Interviewer: The site is a helical surface where greasy leucines, valines and alanines lie beside a positively charged arginine and lysine. A binder has to cover the hydrophobic part while accommodating those charges. The target is an RNA-binding protein from Candidatus Falkowbacteria, or possibly one domain of it.

Target sequence: MFYDLKSLLHKNIAQAGIKKQVDAVNIVALFNSLAPRVLGERLARETQALFVRDGILTIQCTSSVVMQEVCYRERAVLNALHKAVGGKAVKKMRYTT

Starting minibinder, 83 residues: SEEEAEEQLEEMEEEVEKIKEEIKSGDYDDEEELFFKLLYIKVRAKSLYKAFPKSEKIQKKAEKLMKEVEELKEEVEAMMDAN

Predicted starting complex, target first:
């Protein structure tokens, strides 16, 4: 009986961890949906959000020129994400090719 | 779980109704915030739609919500462009 209560607490913690992973996947999808409006259609087609880890959103870019263009607009992207999610779900962005 | 997904969809429905009331009353800070909030609701609903392909209940709720959100998002976008 006491063991059952402790087991229920561990299950709730595990489920909370799963919800955080789902939120990360949703934030990736959110970037891909908001990019046309925030970055314009051309840059949006040349970028793709890959994942969020430790508050860092990793963006794949087709070239180093695109990377510079998106980096210049990082503040606008973070502002849009924060408006959507209502907090600082993403602290930084990282870029890769 | 399907039960948790239904709870999340119900919470999202409440978020949408609150946004509708804010638009009607003019009780909001800026239209862009409303737009991005609606976009995120659609993304979450679509995620649940994809995650539960065999649940008729989740499918119907998520589809209805996404359609309602898209119509409202288009309305907000038109408000932004008019200004």
């Amino acid at each position: 009986m006491f063991y059952d209560l402790k087991s229920l607490l561990h299950k709730n913690i595990a489920q909370a961890g799963i919800k955080k992973q789902v939120d990360a996947v949703n934030i990736v999808a959110l970037f891909n949906s908001l990019a046309p409006r925030v970055l314009g259609e051309r840059l949006a087609r040349e970028t793709q959000a890959l994942f969020v880890r430790d508050g860092i959103l990793t963006i794949q870019c087709t070239s180093s020129v695109v990377m510079q263009e998106v980096c210049y607009r990082e503040r606008a992207v973070l502002n849009a994400l924060h408006k959507a999610v209502g907090g600082k779900a993403v602290k930084k962005m990282r870029y890769t090719t | 779980s399907e039960e948790e997904a239904e709870e999340q969809l119900e919470e999202m429905e409440e978020e949408v109704e609150k946004i509708k009331e804010e638009i009607k009353s003019g009780d909001y800070d800026d239209e862009e915030e409303l737009f991005f909030k609606l976009l995120y609701i659609k993304v979450r609903a679509k995620s649940l739609y994809k995650a539960f392909p065999k649940s008729e209940k989740i499918q119907k709720k998520a589809e209805k919500l996404m359609k309602e959100v898209e119509e409202l998002k288009e309305e907000v976008e038109a408000m932004m462009d008019a200004n």

Designer: The structures are computed, and every effect on binding is inferred from them rather than measured. Each mutant is compared with the working design, the best one so far.

Interviewer: Suppose E4N goes into the binder's first helix. What happens to binding?

Designer: It is predicted to improve. E4 only grazes target Q15, and N4 makes no lasting contact. The edit removes a negative charge, but the contacts don't explain the gain. E4N joins the working design.

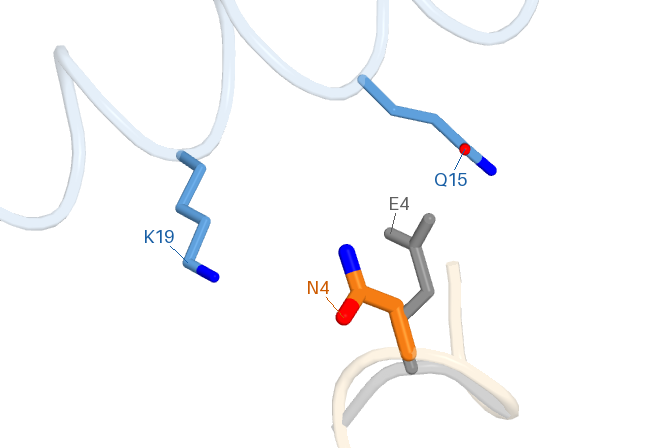
E4N with target Q15 and K19; in the close-ups the old side chain is gray, the new one orange and target residues blue. Dashes in these pictures mark polar contacts in a single prediction; a bond that most other predictions lack is treated as absent in the text.

Interviewer: Should L39A with M80R be considered a downgrade?

Designer: No, the prediction is a lateral move, so neither is kept. In the second helix, L39 rests against target L30, S33 and L34, while alanine reaches only L34. In the third, R80 puts a positive charge beside target R37, where methionine nestled. Binder E32 also switches its salt bridge from target K83 to R37, which may offset some of the cost.

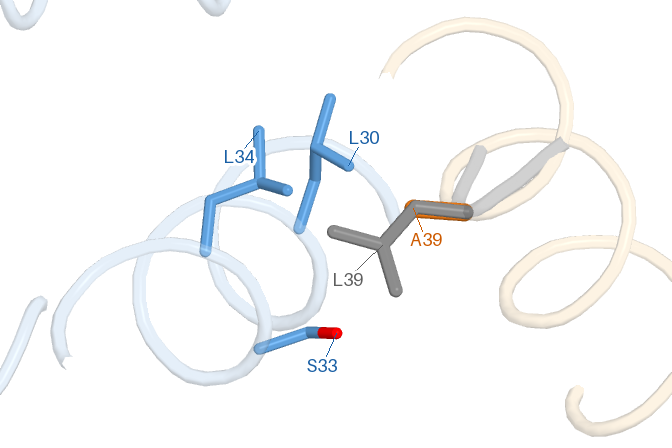
L39A with target L30, S33 and L34.

Interviewer: True or false: S25T costs the binder some binding.

Designer: False, predicted binding is retained. Neither serine nor threonine at this first-helix position engages the target, so the extra methyl group has little to act on. S25 stays.

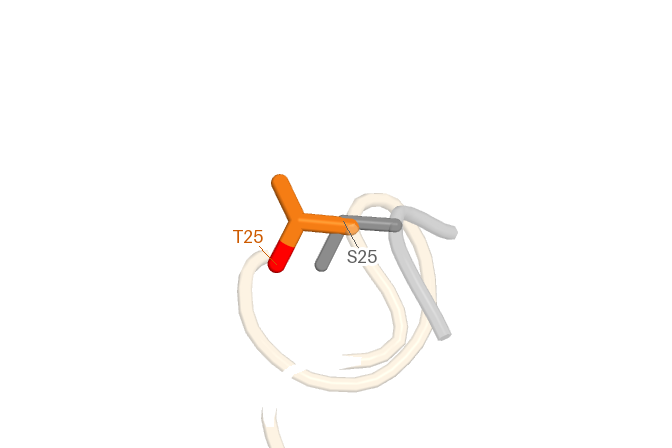
S25T, with no target residue close enough to draw.

Interviewer: Might D30T with F36Y bind more poorly?

Designer: Yes, poorer binding is expected. Loop residue D30 forms a salt bridge with target K83, which neutral threonine cannot. F36, in the second helix, lies among target L34, R37, V38, A80, K83 and A84. Tyrosine keeps all but K83 and brings a hydroxyl into a largely greasy spot. Either edit could be responsible.

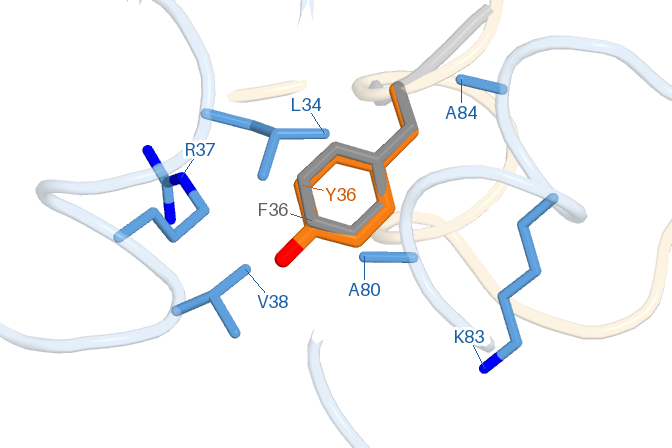
F36Y with target L34, R37, V38, A80, K83 and A84.

Interviewer: Is R44Q with M80I an upgrade?

Designer: No, it is modelled as a sideways move. Binder R44, in the second helix, leans on target N26, and M80 on target R37. Both shorter replacements merely brush those partners, which suggests the original contacts contribute modestly. Neither edit is adopted.

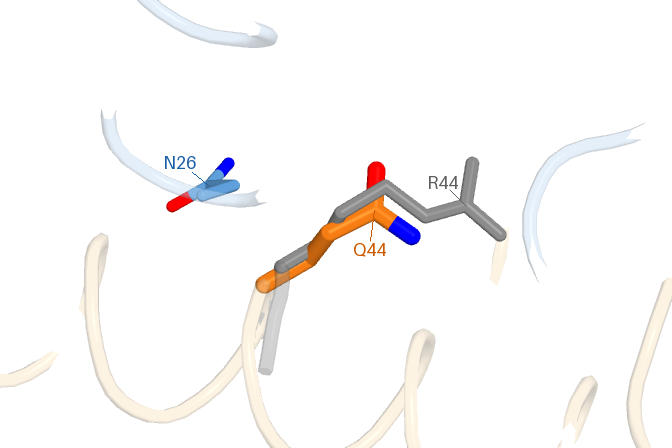
R44Q with target N26.

Interviewer: Suppose the binder takes L39F. What happens?

Designer: Predicted binding weakens sharply. Phenylalanine still meets target S33 and L34 but loses L30, and binder R44 comes off target N26. The alanine mutant also lost L30 and held up, so that loss alone is an unlikely cause. More probably the ring is too bulky for the helices to seat together.

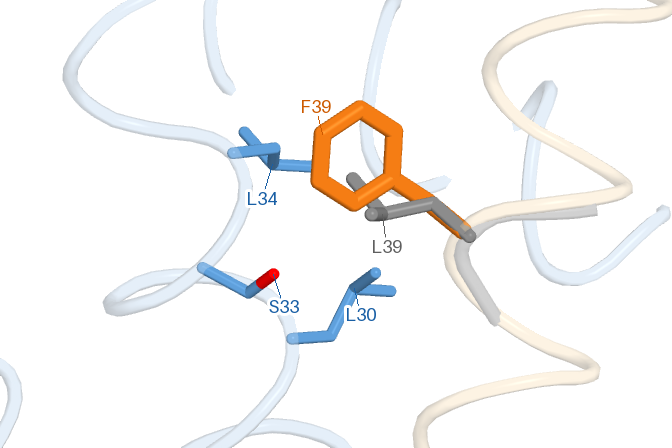
L39F with target L30, S33 and L34.

Interviewer: Would M12L count as a downgrade?

Designer: No, it is essentially level in the predictions. One hydrophobic side chain replaces another in the first helix, and neither has a stable contact with the target. The working design keeps M12.

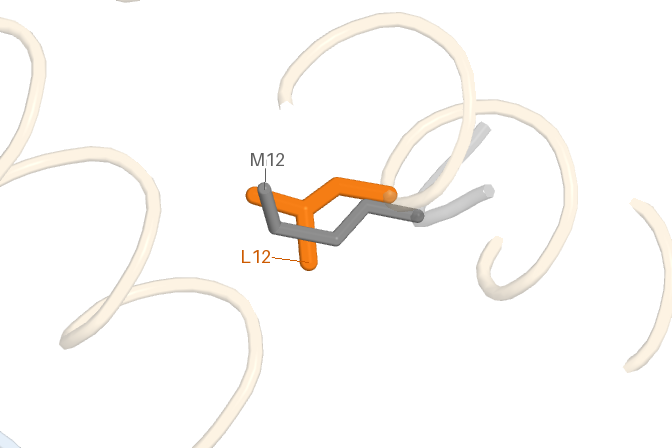
M12L, with no target residue near enough to show.

Interviewer: True or false: F35Q with E77D costs binding.

Designer: True, a loss is predicted. Q35 in the second helix still lies against target R37, and D77 in the third keeps the salt bridge to it. Elsewhere, though, binder E32 loses its bridge to target K83, F36 leaves target L34, and Y40 leaves target N26. Gripping the arginine with a shorter acid and no ring may shift the whole binder, but the edits can't be separated.

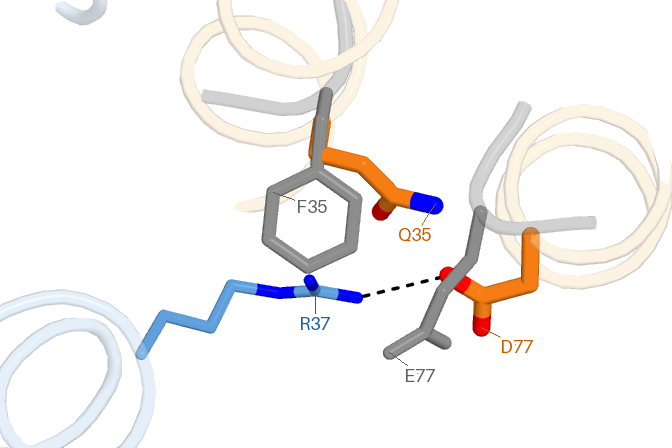
E77D and F35Q with target R37.

Interviewer: Might E32I be expected to bind more poorly?

Designer: Yes, it is computed to be weaker. E32, early in the second helix, pairs with target K83. Isoleucine has no charge to offer and finds no partner, and binder F36 loses touch with that lysine too. This position seems to need an acid that can reach a positive charge.

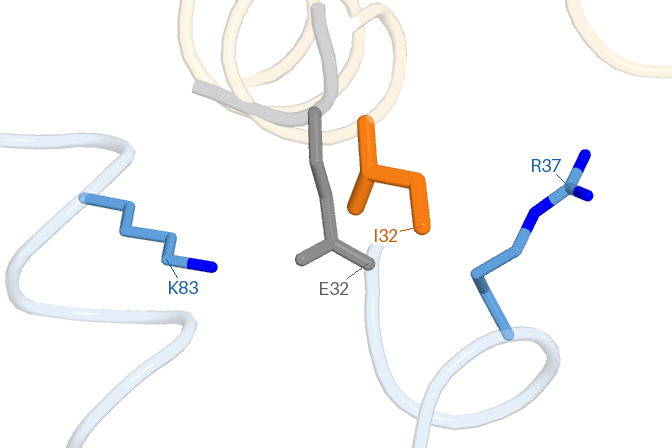
E32I with target R37 and K83.

Interviewer: Is F36I an upgrade?

Designer: No, a predicted downgrade. Isoleucine keeps target L34, A80 and K83 but gives up R37, V38 and A84. It is still hydrophobic, so shape is the likelier problem: it branches right next to the backbone, which may fit poorly here and is less favorable in a helix.

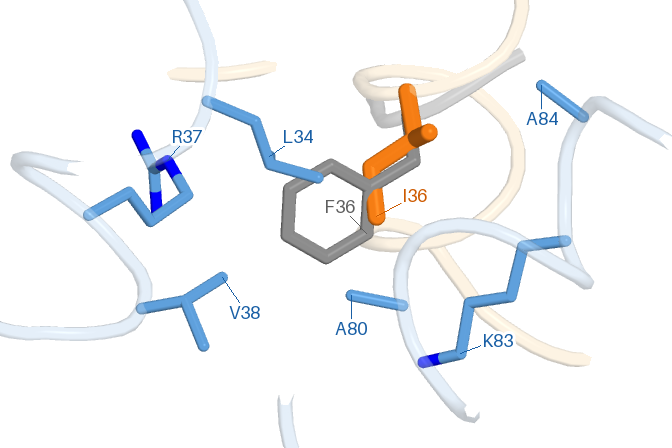
F36I with target L34, R37, V38, A80, K83 and A84.

Interviewer: Suppose V43T is introduced. What follows?

Designer: Probably little change in modelled binding. V43, in the second helix, touches target N26 and A29, whereas threonine touches A29 and L30. The side chains are nearly the same shape, and this partly polar spot appears to accept a hydroxyl. Valine remains.

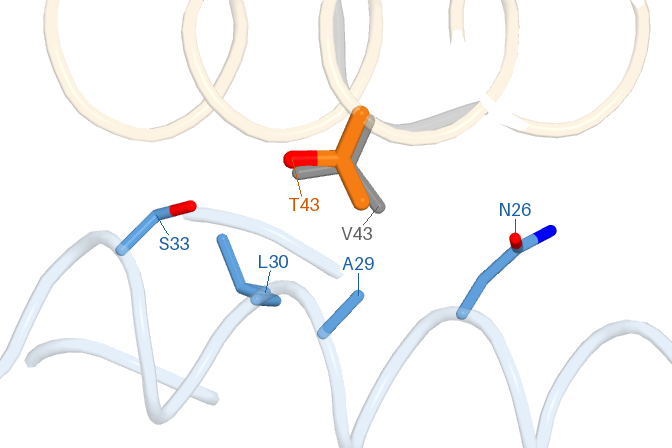
V43T with target N26, A29, L30 and S33.

Interviewer: Should F35L with F36M be counted as a downgrade?

Designer: Yes, by the predictions. Binder L35 only skims target R37, where the ring made firm contact. M36 retains target L34, R37, K83 and A84 but misses V38 and A80, and binder E32 loses its bridge to K83. Removing both rings probably loosens the fit, though neither edit can be singled out.

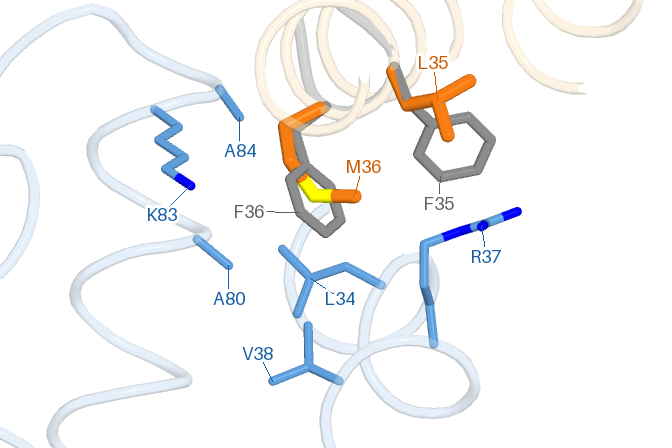
F36M and F35L with target L34, R37, V38, A80, K83 and A84.

Interviewer: True or false: E32P with E77D costs binding.

Designer: True, predicted binding falls. Binder D77 still pairs with target R37, but proline abolishes the salt bridge from position 32 to target K83. That echoes E32I, although proline's backbone constraint or the shorter acid at 77 could contribute as well.

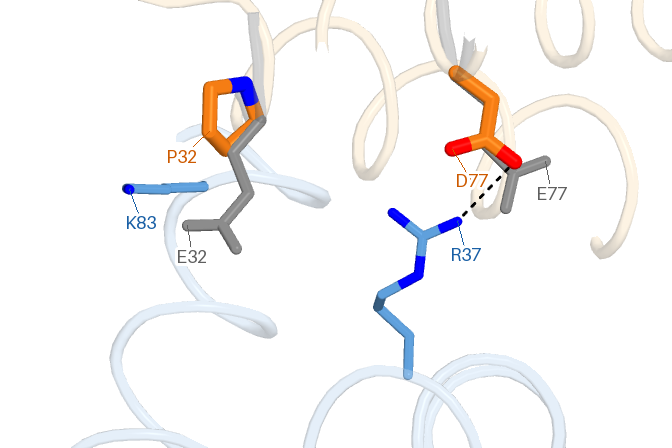
E77D and E32P with target R37 and K83, the old binder laid onto the new pose.

Interviewer: Might F36L bind more poorly?

Designer: No, binding is expected to be similar. Leucine holds target A80, K83 and A84 while releasing L34, R37 and V38, and binder E33 slips off K83. So the ring is not essential. The lost contacts don't explain why leucine fares better than isoleucine, though its branch farther from the backbone may suit the site and the helix. F36 stays.

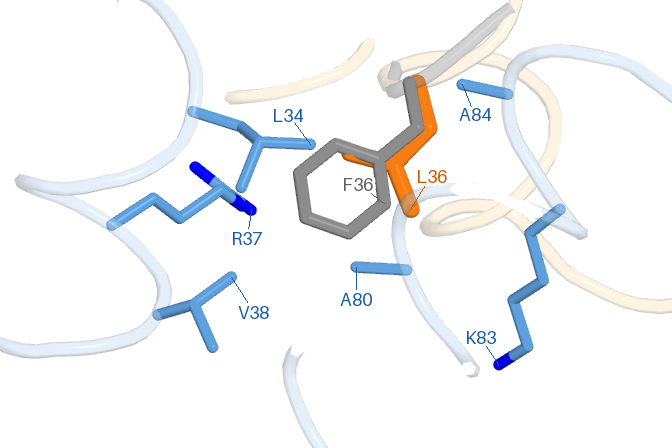
F36L with target L34, R37, V38, A80, K83 and A84.

Interviewer: Is Y40F with M80W an upgrade?

Designer: Yes, a predicted upgrade, and both enter the working design. In the second helix, F40 keeps tyrosine's contacts with target N26, L30, A84 and V85, losing I27. Shedding the hydroxyl may make it easier to bury. W80 offers target R37 a broad aromatic face, a good partner for arginine. Binder D81 gains a salt bridge to R37, while F36 lets go of R37 and K83. The credit belongs to the pair.

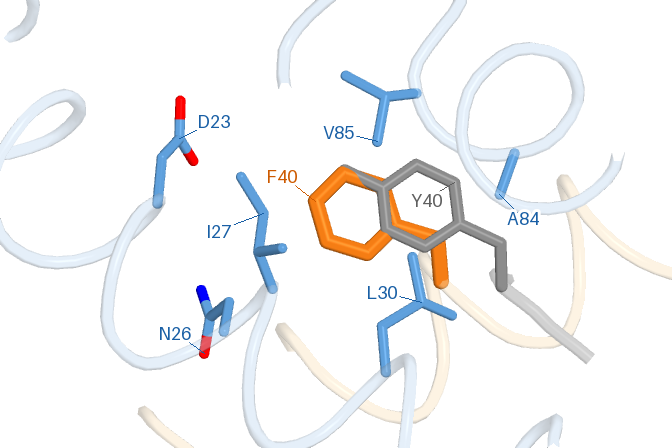
Y40F with target D23, N26, I27, L30, A84 and V85.

Interviewer: Suppose we introduce E33D. What happens to binding?

Designer: It is expected to weaken. E33, in the second helix, lies along target K83, and aspartate hardly reaches it. Binder F36 regains contact with that lysine, apparently without compensating. The charge is unchanged, so length, or aspartate's poorer fit in helices, probably matters.

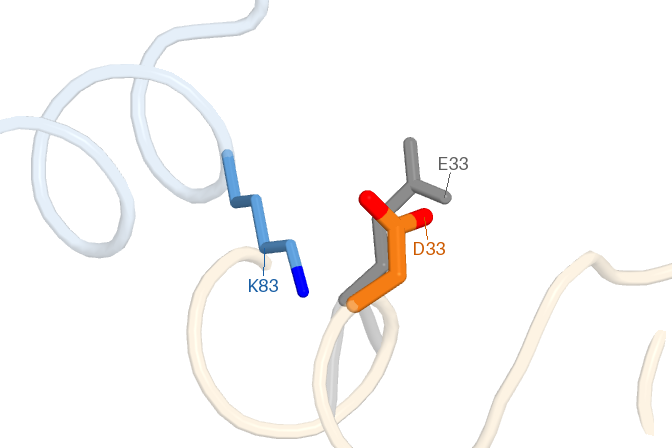
E33D with target K83.

Interviewer: Would E11T with W80Y be a downgrade?

Designer: Yes, it is modelled as one. Binder position 11, in the first helix, stays clear of the target either way. Y80 makes only glancing contact with target R37, and binder D81 loses its bridge there, although F36 recovers target R37 and K83. The smaller ring is the natural suspect, but an indirect effect of E11T remains possible.

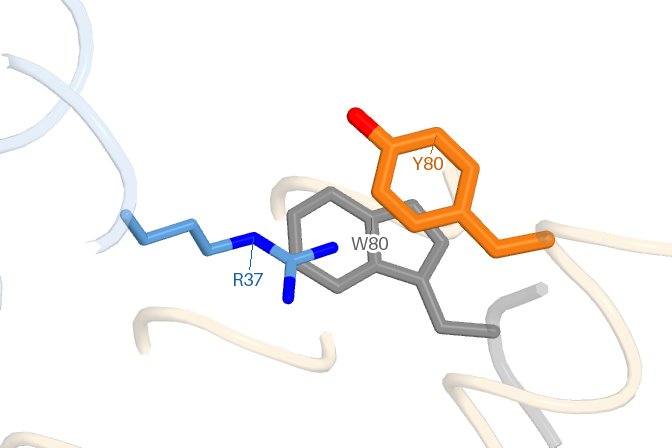
W80Y with target R37.

Interviewer: True or false: L39Q with D81E costs binding.

Designer: True, and the predicted loss is large. Binder Q39 hydrogen-bonds to target S33 and keeps L34, but leaves L30. E81, in the third helix, fails to keep the bridge to target R37. Binder S47 also loses its hydrogen bond to target N26, and F36 trades target V38 for K83. The new hydrogen bond may not repay burying a polar amide beside leucine, though D81E could share the blame.

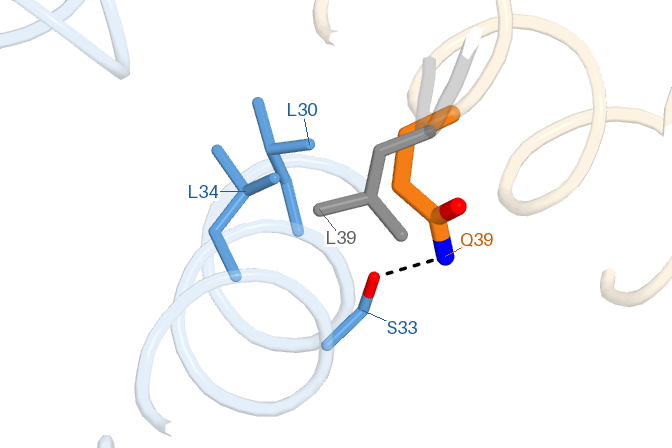
L39Q with target L30, S33 and L34.

Interviewer: Which design comes out best overall?

Designer: The one carrying E4N, Y40F and M80W. It is predicted to bind better than the start, and its interface is modelled with confidence.

Final sequence: SEENAEEQLEEMEEEVEKIKEEIKSGDYDDEEELFFKLLFIKVRAKSLYKAFPKSEKIQKKAEKLMKEVEELKEEVEAMWDAN

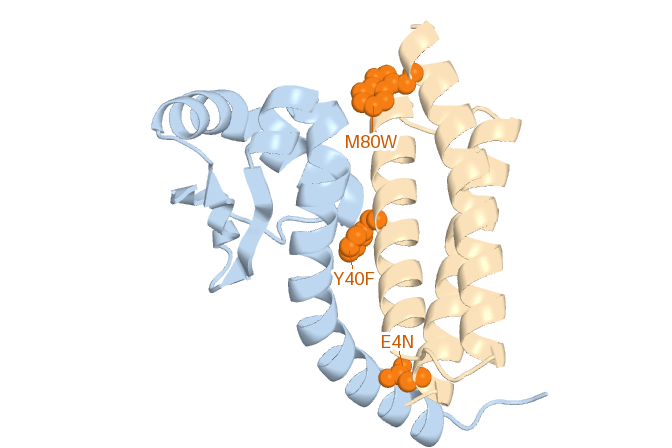
The final complex, with the target pale blue, the binder pale orange and side chains that differ from the start as orange spheres.

Interviewer: What does this target want from a binder?

Designer: The predictions favor a hydrophobic center with acids at its edge. Binder F36, L39 and F40 cover the target patch formed by L30, L34, V38, A80, A84 and V85. Position 36 takes phenylalanine or leucine, but isoleucine does worse. Position 39 suits leucine and seems to tolerate something smaller, while mutants with a ring or an amide there fare worst. Nearby, binder 43 accepts valine or threonine, and S47 hydrogen-bonds to target N26.

Around target K83, the predictions favor binder D30, E32 and E33, with the clearest evidence for keeping the charge at 32 and the length at 33. Around target R37, they favor tryptophan at binder 80, flanked by E77 and D81, although those residues were changed only in paired edits. Avoid crowding position 39 or making it polar, stripping acids from around the lysine, and assuming that aspartate and glutamate are interchangeable.